Student: The target is subtilisin inhibitor 1 from Solanoideae plants, and the site is a patch made mostly of loops. The binder is an antibody Fv.

Target sequence: MESEKCQCSQYQQYKYNEKSPKTWPELVGLLGDEAAKVIQAEIPNLQIIQIIHPPWALTQDLRDSRVRILVDRFNRVSMPPSIG

Starting design: VH: QVQLVQSGAEVKKPGASVKVSCKAFGYTLTRYFIHWVRQAPGQGLEWVGWIDPRIGYANYAQKFQGRVTMTRDTSISTAYMELSRLRSDDTAVYYCARKGKDSPGLAIWGQGTMVTVSS VL: DIQMTQSPSSVSASVGDRVTIACRASESISKYLNWYQQRPGKAPQLLIYAASNLQSGVPSRFSGSGSGTDFTLTINSLQPEDFATYYCQQQFDVNLTFGGGTKLEIK

Backbone model:
């Protein structure tokens, strides 16, 4: 009974939350690819994971099932990745 | 019309703190990083740091680590920079700035806030 | 941090002259170099981004070139309103840095 509810919740997954966006502060300092694997494992149905290199000229749109991982010139995560 | 409007001039004594505000008009504050740049009288531009207003994470130039705090209040579309333990060489105009819509460079600047630190 | 060195620190020129201003990075920054103009008492204004792209509204007499560590800003046919200080700024690192500035004085 509870496992069926968990399955439904899993498909409704993380949505962008303007008040409290989901972030991964613990991933700061990891290589971008390592961080992407952690996020994908946590959210198996995440539609878009992007590793963004400087300059960070991001599009101003916000998307529910996207995480953009901003890395420095050494390919290390420079700020907490977040949904959006 | 996109605009950044800063708080007024401040006069402080050494050892005090100052908090400068930067209010965003004509766009959603959370869509762009806010950079802070200062300029001492007769001197060049010096980058202080940036904040991502969406998540509240800030990155500071090494020179200011431990003395600067950047925050924001998205409900009033305002970013803040607070500088503590002020000394006379912190006397400067402080600017907030944002990248252009279609360019990475800092295309949008506030009018600047003069902070004077004197005994 | 990546250090940016501008030269000369000042230059005097006449209306109509061609002026070049140099900017050198302490390590390669690819093309991620911006140029700003600052008139006295005003906030800086973006002129050029990514080494060679003119910001919207900037006159075509301004141009930028370079890649790696060596960059130039060129003003063809100097005008009186070009009296200002010019700054380069790298955007290759997460910590941005500016050059020391070049003051352009019109004779």
């Amino acid at each position: 009974m509870e496992s069926e509810k968990c399955q439904c919740s899993q498909y409704q997954q993380y949505k962008y939350n303007e008040k409290s966006p989901k972030t991964w502060p613990e991933l700061v300092g990891l290589l971008g690819d390592e961080a992407a694997k952690v996020i994908q494992a946590e959210i198996p149905n995440l539609q878009i994971i992007q590793i963004i290199h400087p300059p960070w000229a991001l599009t101003q749109d916000l998307r529910d099932s996207r995480v953009r991982i901003l890395v420095d010139r050494f390919n290390r995560v420079s700020m907490p990745p977040s949904i959006g | 019309q996109v605009q950044l409007v800063q708080s007024g001039a401040e006069v402080k004594k050494p050892g005090a703190s100052v908090k400068v505000s930067c209010k965003a008009f004509g766009y959603t504050l959370t869509r762009y990083f806010i950079h802070w740049v200062r300029q001492a009288p007769g001197q060049g531009l010096e980058w202080v740091g940036w904040i991502d207003p969406r998540i509240g994470y800030a990155n500071y130039a090494q020179k200011f680590q431990g003395r600067v705090t950047m925050t924001r209040d998205t409900s009033i579309s305002t970013a803040y920079m607070e500088l503590s333990r002020l000394r006379s060489d912190d006397t400067a105009v402080y600017y907030c700035a944002r990248k252009g819509k279609d360019s990475p460079g800092l295309a949008i600047w506030g009018q600047g806030t003069m902070v004077t630190v004197s005994s | 941090d990546i250090q940016m060195t501008q030269s000369p620190s000042s230059v005097s020129a006449s209306v109509g002259d061609r002026v070049t201003i140099a900017c050198r990075a302490s390590e390669s920054i690819s093309k991620y170099l911006n140029w700003y103009q600052q008139r006295p008492g005003k906030a800086p204004q973006l002129l050029i981004y990514a080494a060679s792209n003119l910001q919207s509204g900037v006159p075509s007499r301004f141009s930028g070139s370079g890649s790696g560590t060596d960059f130039t800003l060129t003003i063809n046919s100097l005008q009186p309103e070009d009296f200002a200080t010019y700054y380069c700024q790298q955007q290759f690192d997460v910590n941005l840095t500016f050059g020391g500035g070049t003051k352009l004085e019109i004779k």

How do they meet?

Tutor: The structures and binding effects here are all computed, with no binder made or assayed. Numbering runs sequentially along each chain; H: and L: mark the binder's heavy and light chains, and target residues have no prefix. The heavy chain covers W56, Q60, M79 and P80, while the light chain surrounds R73 and also reaches P55 and W56. Each trial is compared with the best design so far, the incumbent.

Student: What comes of L:F to P at position 92 with L:V to E at position 94?

Tutor: That scores far below the start. L:F92 lies against R73, and L:V94 against W56 and D72. The variant cannot be placed reliably, but proline may distort the loop, and glutamate may be repelled by D72.

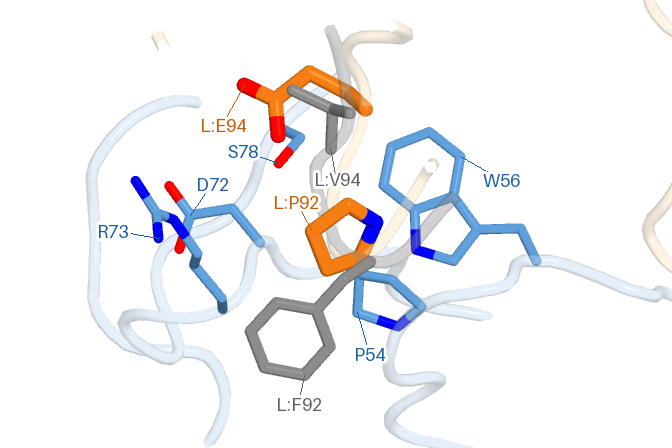
L:F to P at position 92 and L:V to E at position 94 are overlaid on the starting pose near W56, D72 and R73, with old side chains gray, new ones orange and target residues blue. Dashes in these pictures mark polar contacts in a single prediction; a bond that most other predictions lack is treated as absent in the text.

Student: How about H:K to I at position 99, H:K to A at position 101 and L:V to F at position 94?

Tutor: Together they are predicted to impair binding. L:F94 keeps valine's partners and adds S78, but H:K99's contact with A57 disappears, as does H:K101's faint touch on Q60. Those losses may matter, or the ring may fit poorly.

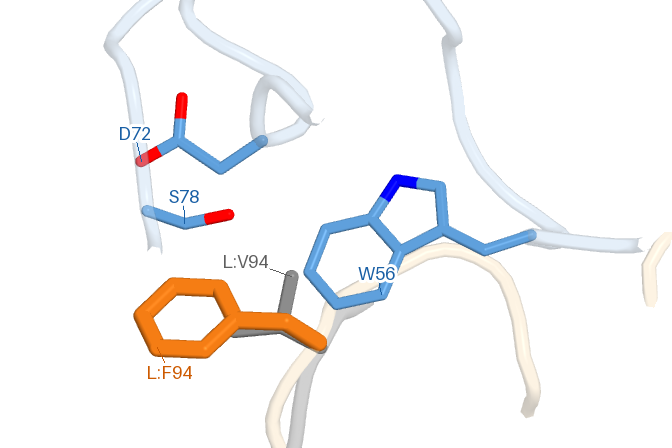
L:V to F at position 94 is shown beside W56, D72 and S78.

Student: And H:R to H at position 31, L:E to W at position 27 and L:V to L at position 94?

Tutor: This variant is far inferior by the score. H:H31 loses arginine's hydrogen bond to the Q60 backbone, and L:W27 replaces a salt bridge to R73 with simple packing. L:L94 reaches S78 and H:Y57 gains a hydrogen bond to its backbone, apparently too little to offset the lost polar pairings.

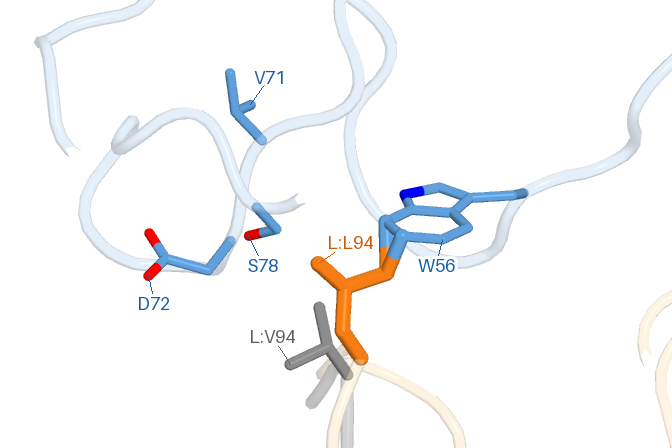
L:V to L at position 94 appears with W56, D72 and S78.

Student: What of H:R to S at position 31, H:R to T at position 54 and L:V to Y at position 94?

Tutor: They score far below the incumbent, with no dependable pose. The shorter side chains probably cannot make the arginines' hydrogen bonds, from H:R31 to Q60 and from H:R54 to S82 and the I83 backbone. Tyrosine might also crowd W56.

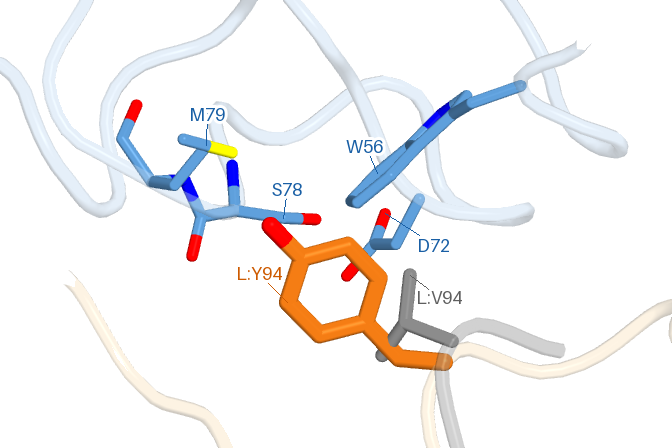
L:V to Y at position 94 is overlaid on the starting pose near W56, D72 and M79.

Student: Suppose we take H:R to Y at position 31 and H:Y to H at position 57?

Tutor: The pair is inferior by the score. H:Y31 trades the backbone hydrogen bond for packing along Q60, D61 and L62, while H:H57 stays on M79 and P80. Elsewhere H:T74 gains a hydrogen bond to E18, but H:R54 approaches the like-charged R68. That repulsion, or a more polar ring on a nonpolar patch, could be responsible.

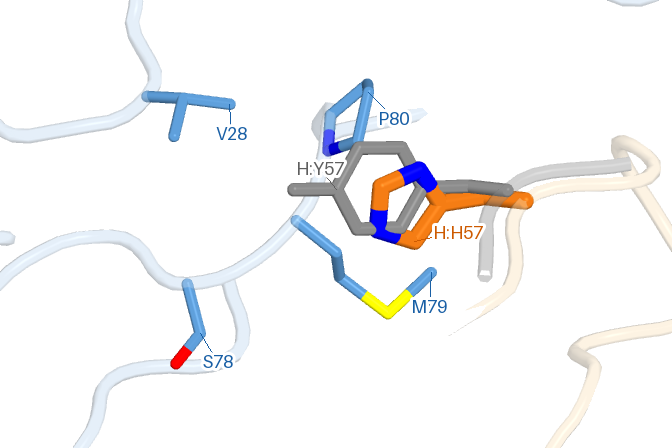
H:Y to H at position 57 is shown by M79 and P80.

Student: What is the effect of H:I to H at position 55 and L:E to L at position 27?

Tutor: The variant scores far below the incumbent, and its placement is uncertain. H:I55 nestles among P21, T23, M79 and P80, where histidine may be too polar or the wrong shape. Leucine cannot keep L:E27's salt bridge to R73.

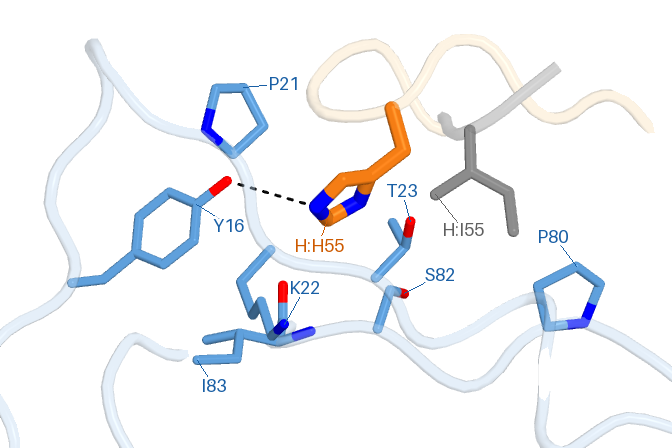
H:I to H at position 55 appears among P21, T23 and P80.

Student: What happens with H:F to M at position 33 and H:K to Y at position 99?

Tutor: These swaps are predicted to improve binding, and both enter the incumbent. H:M33 keeps phenylalanine's contact with W56 but leaves M79, and H:Y99 meets W56 where lysine meets A57. A flexible nonpolar chain and a ring may enclose the tryptophan better, though neither swap can be credited alone.

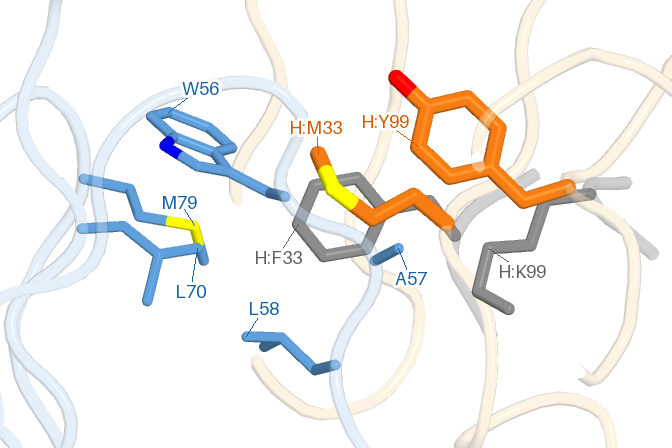
H:F to M at position 33 and H:K to Y at position 99 are shown with W56, A57 and M79.

Student: From there, how do H:R to V at position 31 and H:M to G at position 33 fare?

Tutor: They are predicted to impair binding greatly, leaving no trustworthy pose. Valine's side chain cannot hydrogen bond to Q60, and glycine presumably leaves a hollow beside W56.

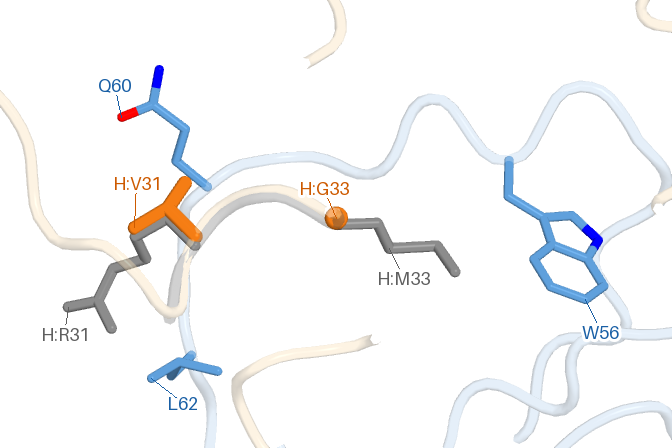
H:R to V at position 31 and H:M to G at position 33 are overlaid on the incumbent's pose near W56, Q60 and L62.

Student: And H:Y to R at position 32, H:Y to V at position 57 and L:Y to F at position 32?

Tutor: That set scores far below the incumbent. H:Y32 hydrogen bonds to Q60, H:Y57 covers M79 and P80, and L:Y32 touches P55. The new contacts are unresolved, but removing two heavy-chain rings plausibly costs packing.

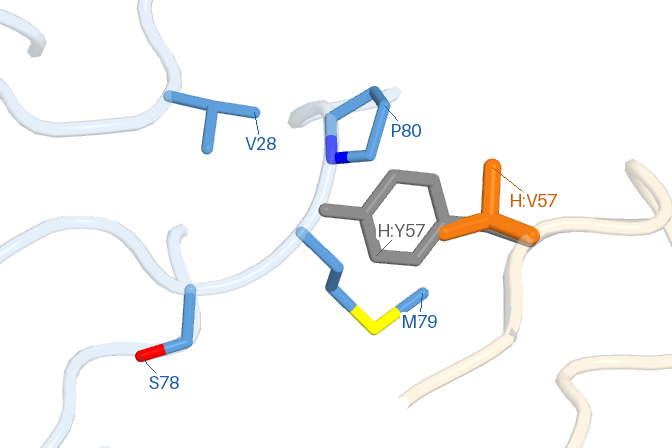
H:Y to V at position 57 is overlaid on the incumbent's pose by M79 and P80.

Student: What about H:Y to L at position 32 with H:Y to S at position 57?

Tutor: It is far inferior by the score and cannot be positioned with confidence. The same two rings are gone with the light chain untouched, suggesting that at least one matters, on Q60 or on M79 and P80.

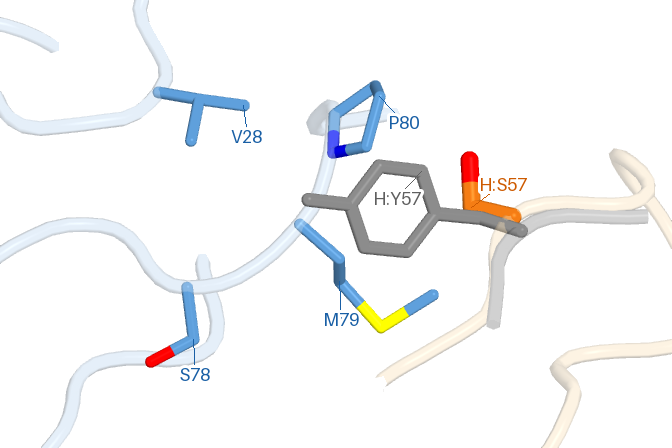
H:Y to S at position 57 is shown near M79 and P80.

Student: How do H:R to Q at position 54 and H:Y to W at position 57 compare?

Tutor: They score below the incumbent. H:W57 keeps M79 and P80 and adds V28, while H:Q54 hydrogen bonds to Y16 instead of S82. The arginine's bond may be worth more than the extra packing.

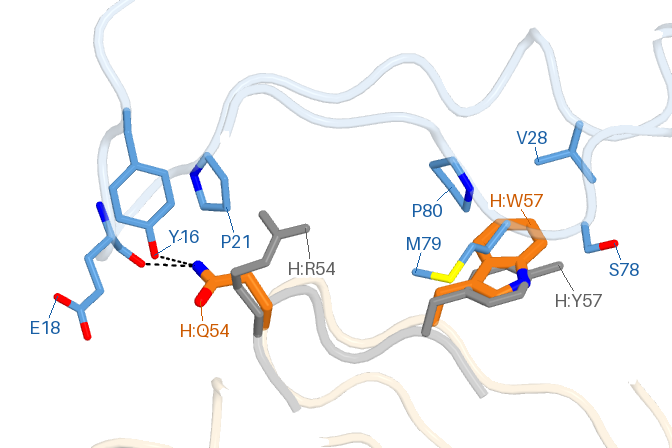
H:R to Q at position 54 and H:Y to W at position 57 appear with Y16, V28, M79 and P80.

Student: What follows from L:F to I at position 92 and L:D to L at position 93?

Tutor: They are predicted to impair binding severely. Both original residues lie against R73, and L:D93 forms a salt bridge with it. No reliable pose emerges, but losing a charge partner for R73 is a likely cost.

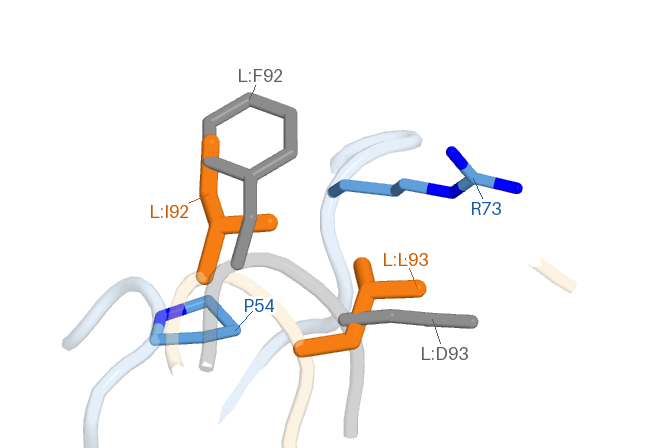
L:F to I at position 92 and L:D to L at position 93 are overlaid on the incumbent's pose near P54 and R73.

Student: And H:I to P at position 55 with L:F to M at position 92?

Tutor: This scores far below the incumbent, with its geometry in doubt. Proline may bend the loop that holds H:I55 against T23, M79 and P80, and methionine offers R73 no aromatic face.

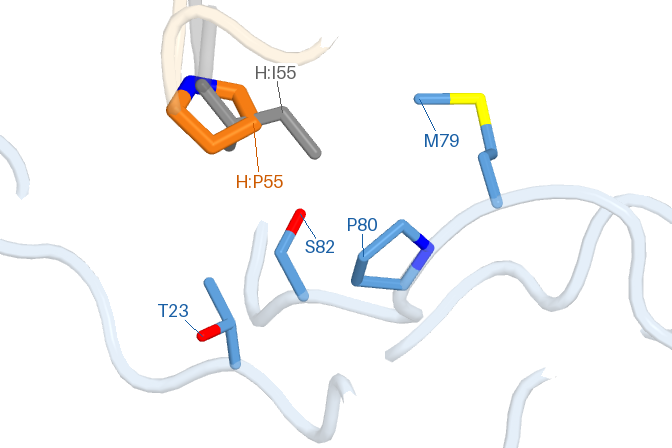
H:I to P at position 55 is shown with T23, M79 and P80.

Student: What about H:Y to F at position 57 and H:P to F at position 104?

Tutor: The variant scores about level, so the incumbent stays. H:F57 still covers M79 and P80, hinting that the hydroxyl is dispensable. H:F104 keeps P55 and adds A57 without evident benefit.

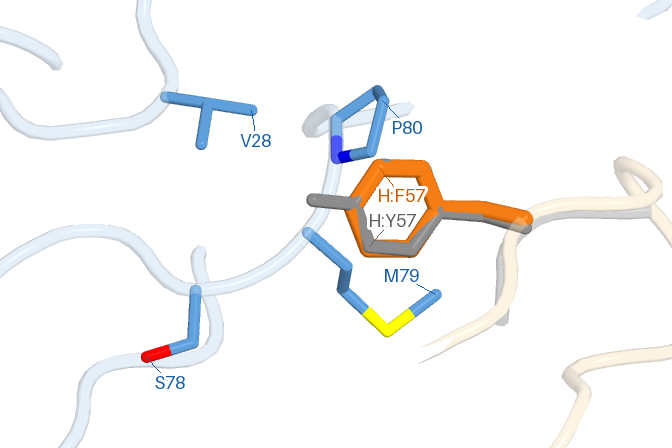
H:Y to F at position 57 appears beside M79 and P80.

Student: How do H:T to I at position 30 and H:G to W at position 105 do?

Tutor: They are superior by the score, and both are kept. Neither old residue touches the target consistently. Now H:I30 rests on E18 and L62, and H:W105 on P55, although L:Q91 loses its contact there. The added nonpolar surface probably helps, through either swap or both.

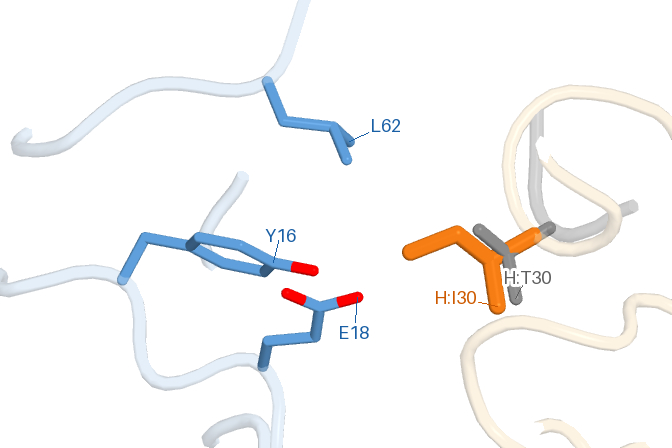
H:T to I at position 30 is shown with Y16, E18 and L62.

Student: And H:R to Y at position 31, H:Y to F at position 32 and H:D to E at position 52?

Tutor: This scores above the incumbent and replaces it. H:Y31 gives up the backbone hydrogen bond to lie against Q60 and D61, H:F32 stays on Q60, and H:E52 stays on M79. H:R54 gains packing on P21 and a hydrogen bond to the I83 backbone, and the H:K101 backbone bonds to Q60, while H:I30 leaves E18 and H:I55 leaves M79. The new bonds may explain the gain. H:Y31 also appears in an earlier, inferior variant, so its own contribution is unclear.

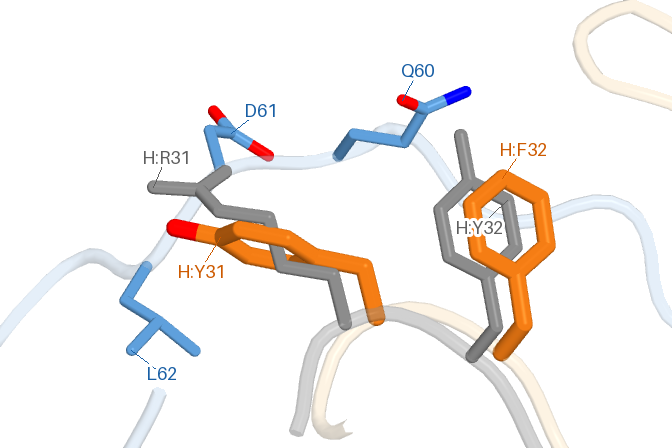
H:R to Y at position 31 and H:Y to F at position 32 appear with Q60, D61 and L62.

Student: Which design is best overall?

Tutor: That one, which scores far above the start and has a confidently predicted interface. It carries H:I30, H:Y31, H:F32, H:M33, H:E52, H:Y99 and H:W105, with the light chain unchanged.

Final design: VH: QVQLVQSGAEVKKPGASVKVSCKAFGYTLIYFMIHWVRQAPGQGLEWVGWIEPRIGYANYAQKFQGRVTMTRDTSISTAYMELSRLRSDDTAVYYCARYGKDSPWLAIWGQGTMVTVSS VL: DIQMTQSPSSVSASVGDRVTIACRASESISKYLNWYQQRPGKAPQLLIYAASNLQSGVPSRFSGSGSGTDFTLTINSLQPEDFATYYCQQQFDVNLTFGGGTKLEIK

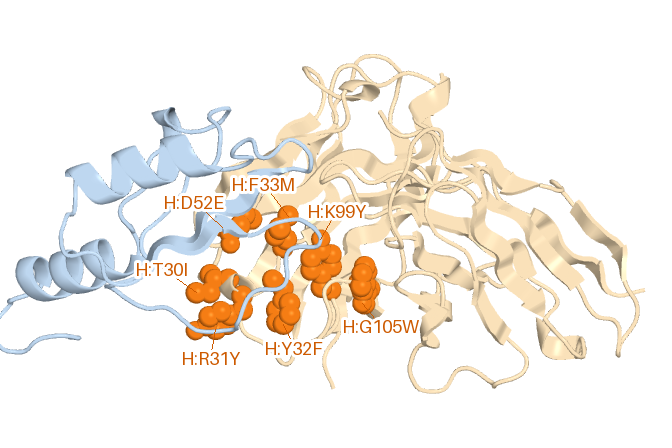
The whole complex shows the target in pale blue and the binder in pale orange, with side chains that differ from the start as orange spheres.

Student: What does this target want from a binder?

Tutor: Since the swaps come in groups, preferences at single positions are inferences. The predictions favor nonpolar or aromatic cover: H:M33, H:W50 and a compact L:V94 around W56; H:I55 on P80; tyrosine or phenylalanine at heavy position 57 over M79 and P80; H:W105 on P55; and rings at heavy positions 31 and 32 along Q60. They also favor keeping H:R54's hydrogen bonds to S82 and I83, and surrounding R73 with the acidic L:E27 and L:D93 and the aromatic L:F92. They disfavor variants that remove those polar partners, shrink the packing side chains drastically, enlarge or charge L:V94, or put proline in place of H:I55 or L:F92.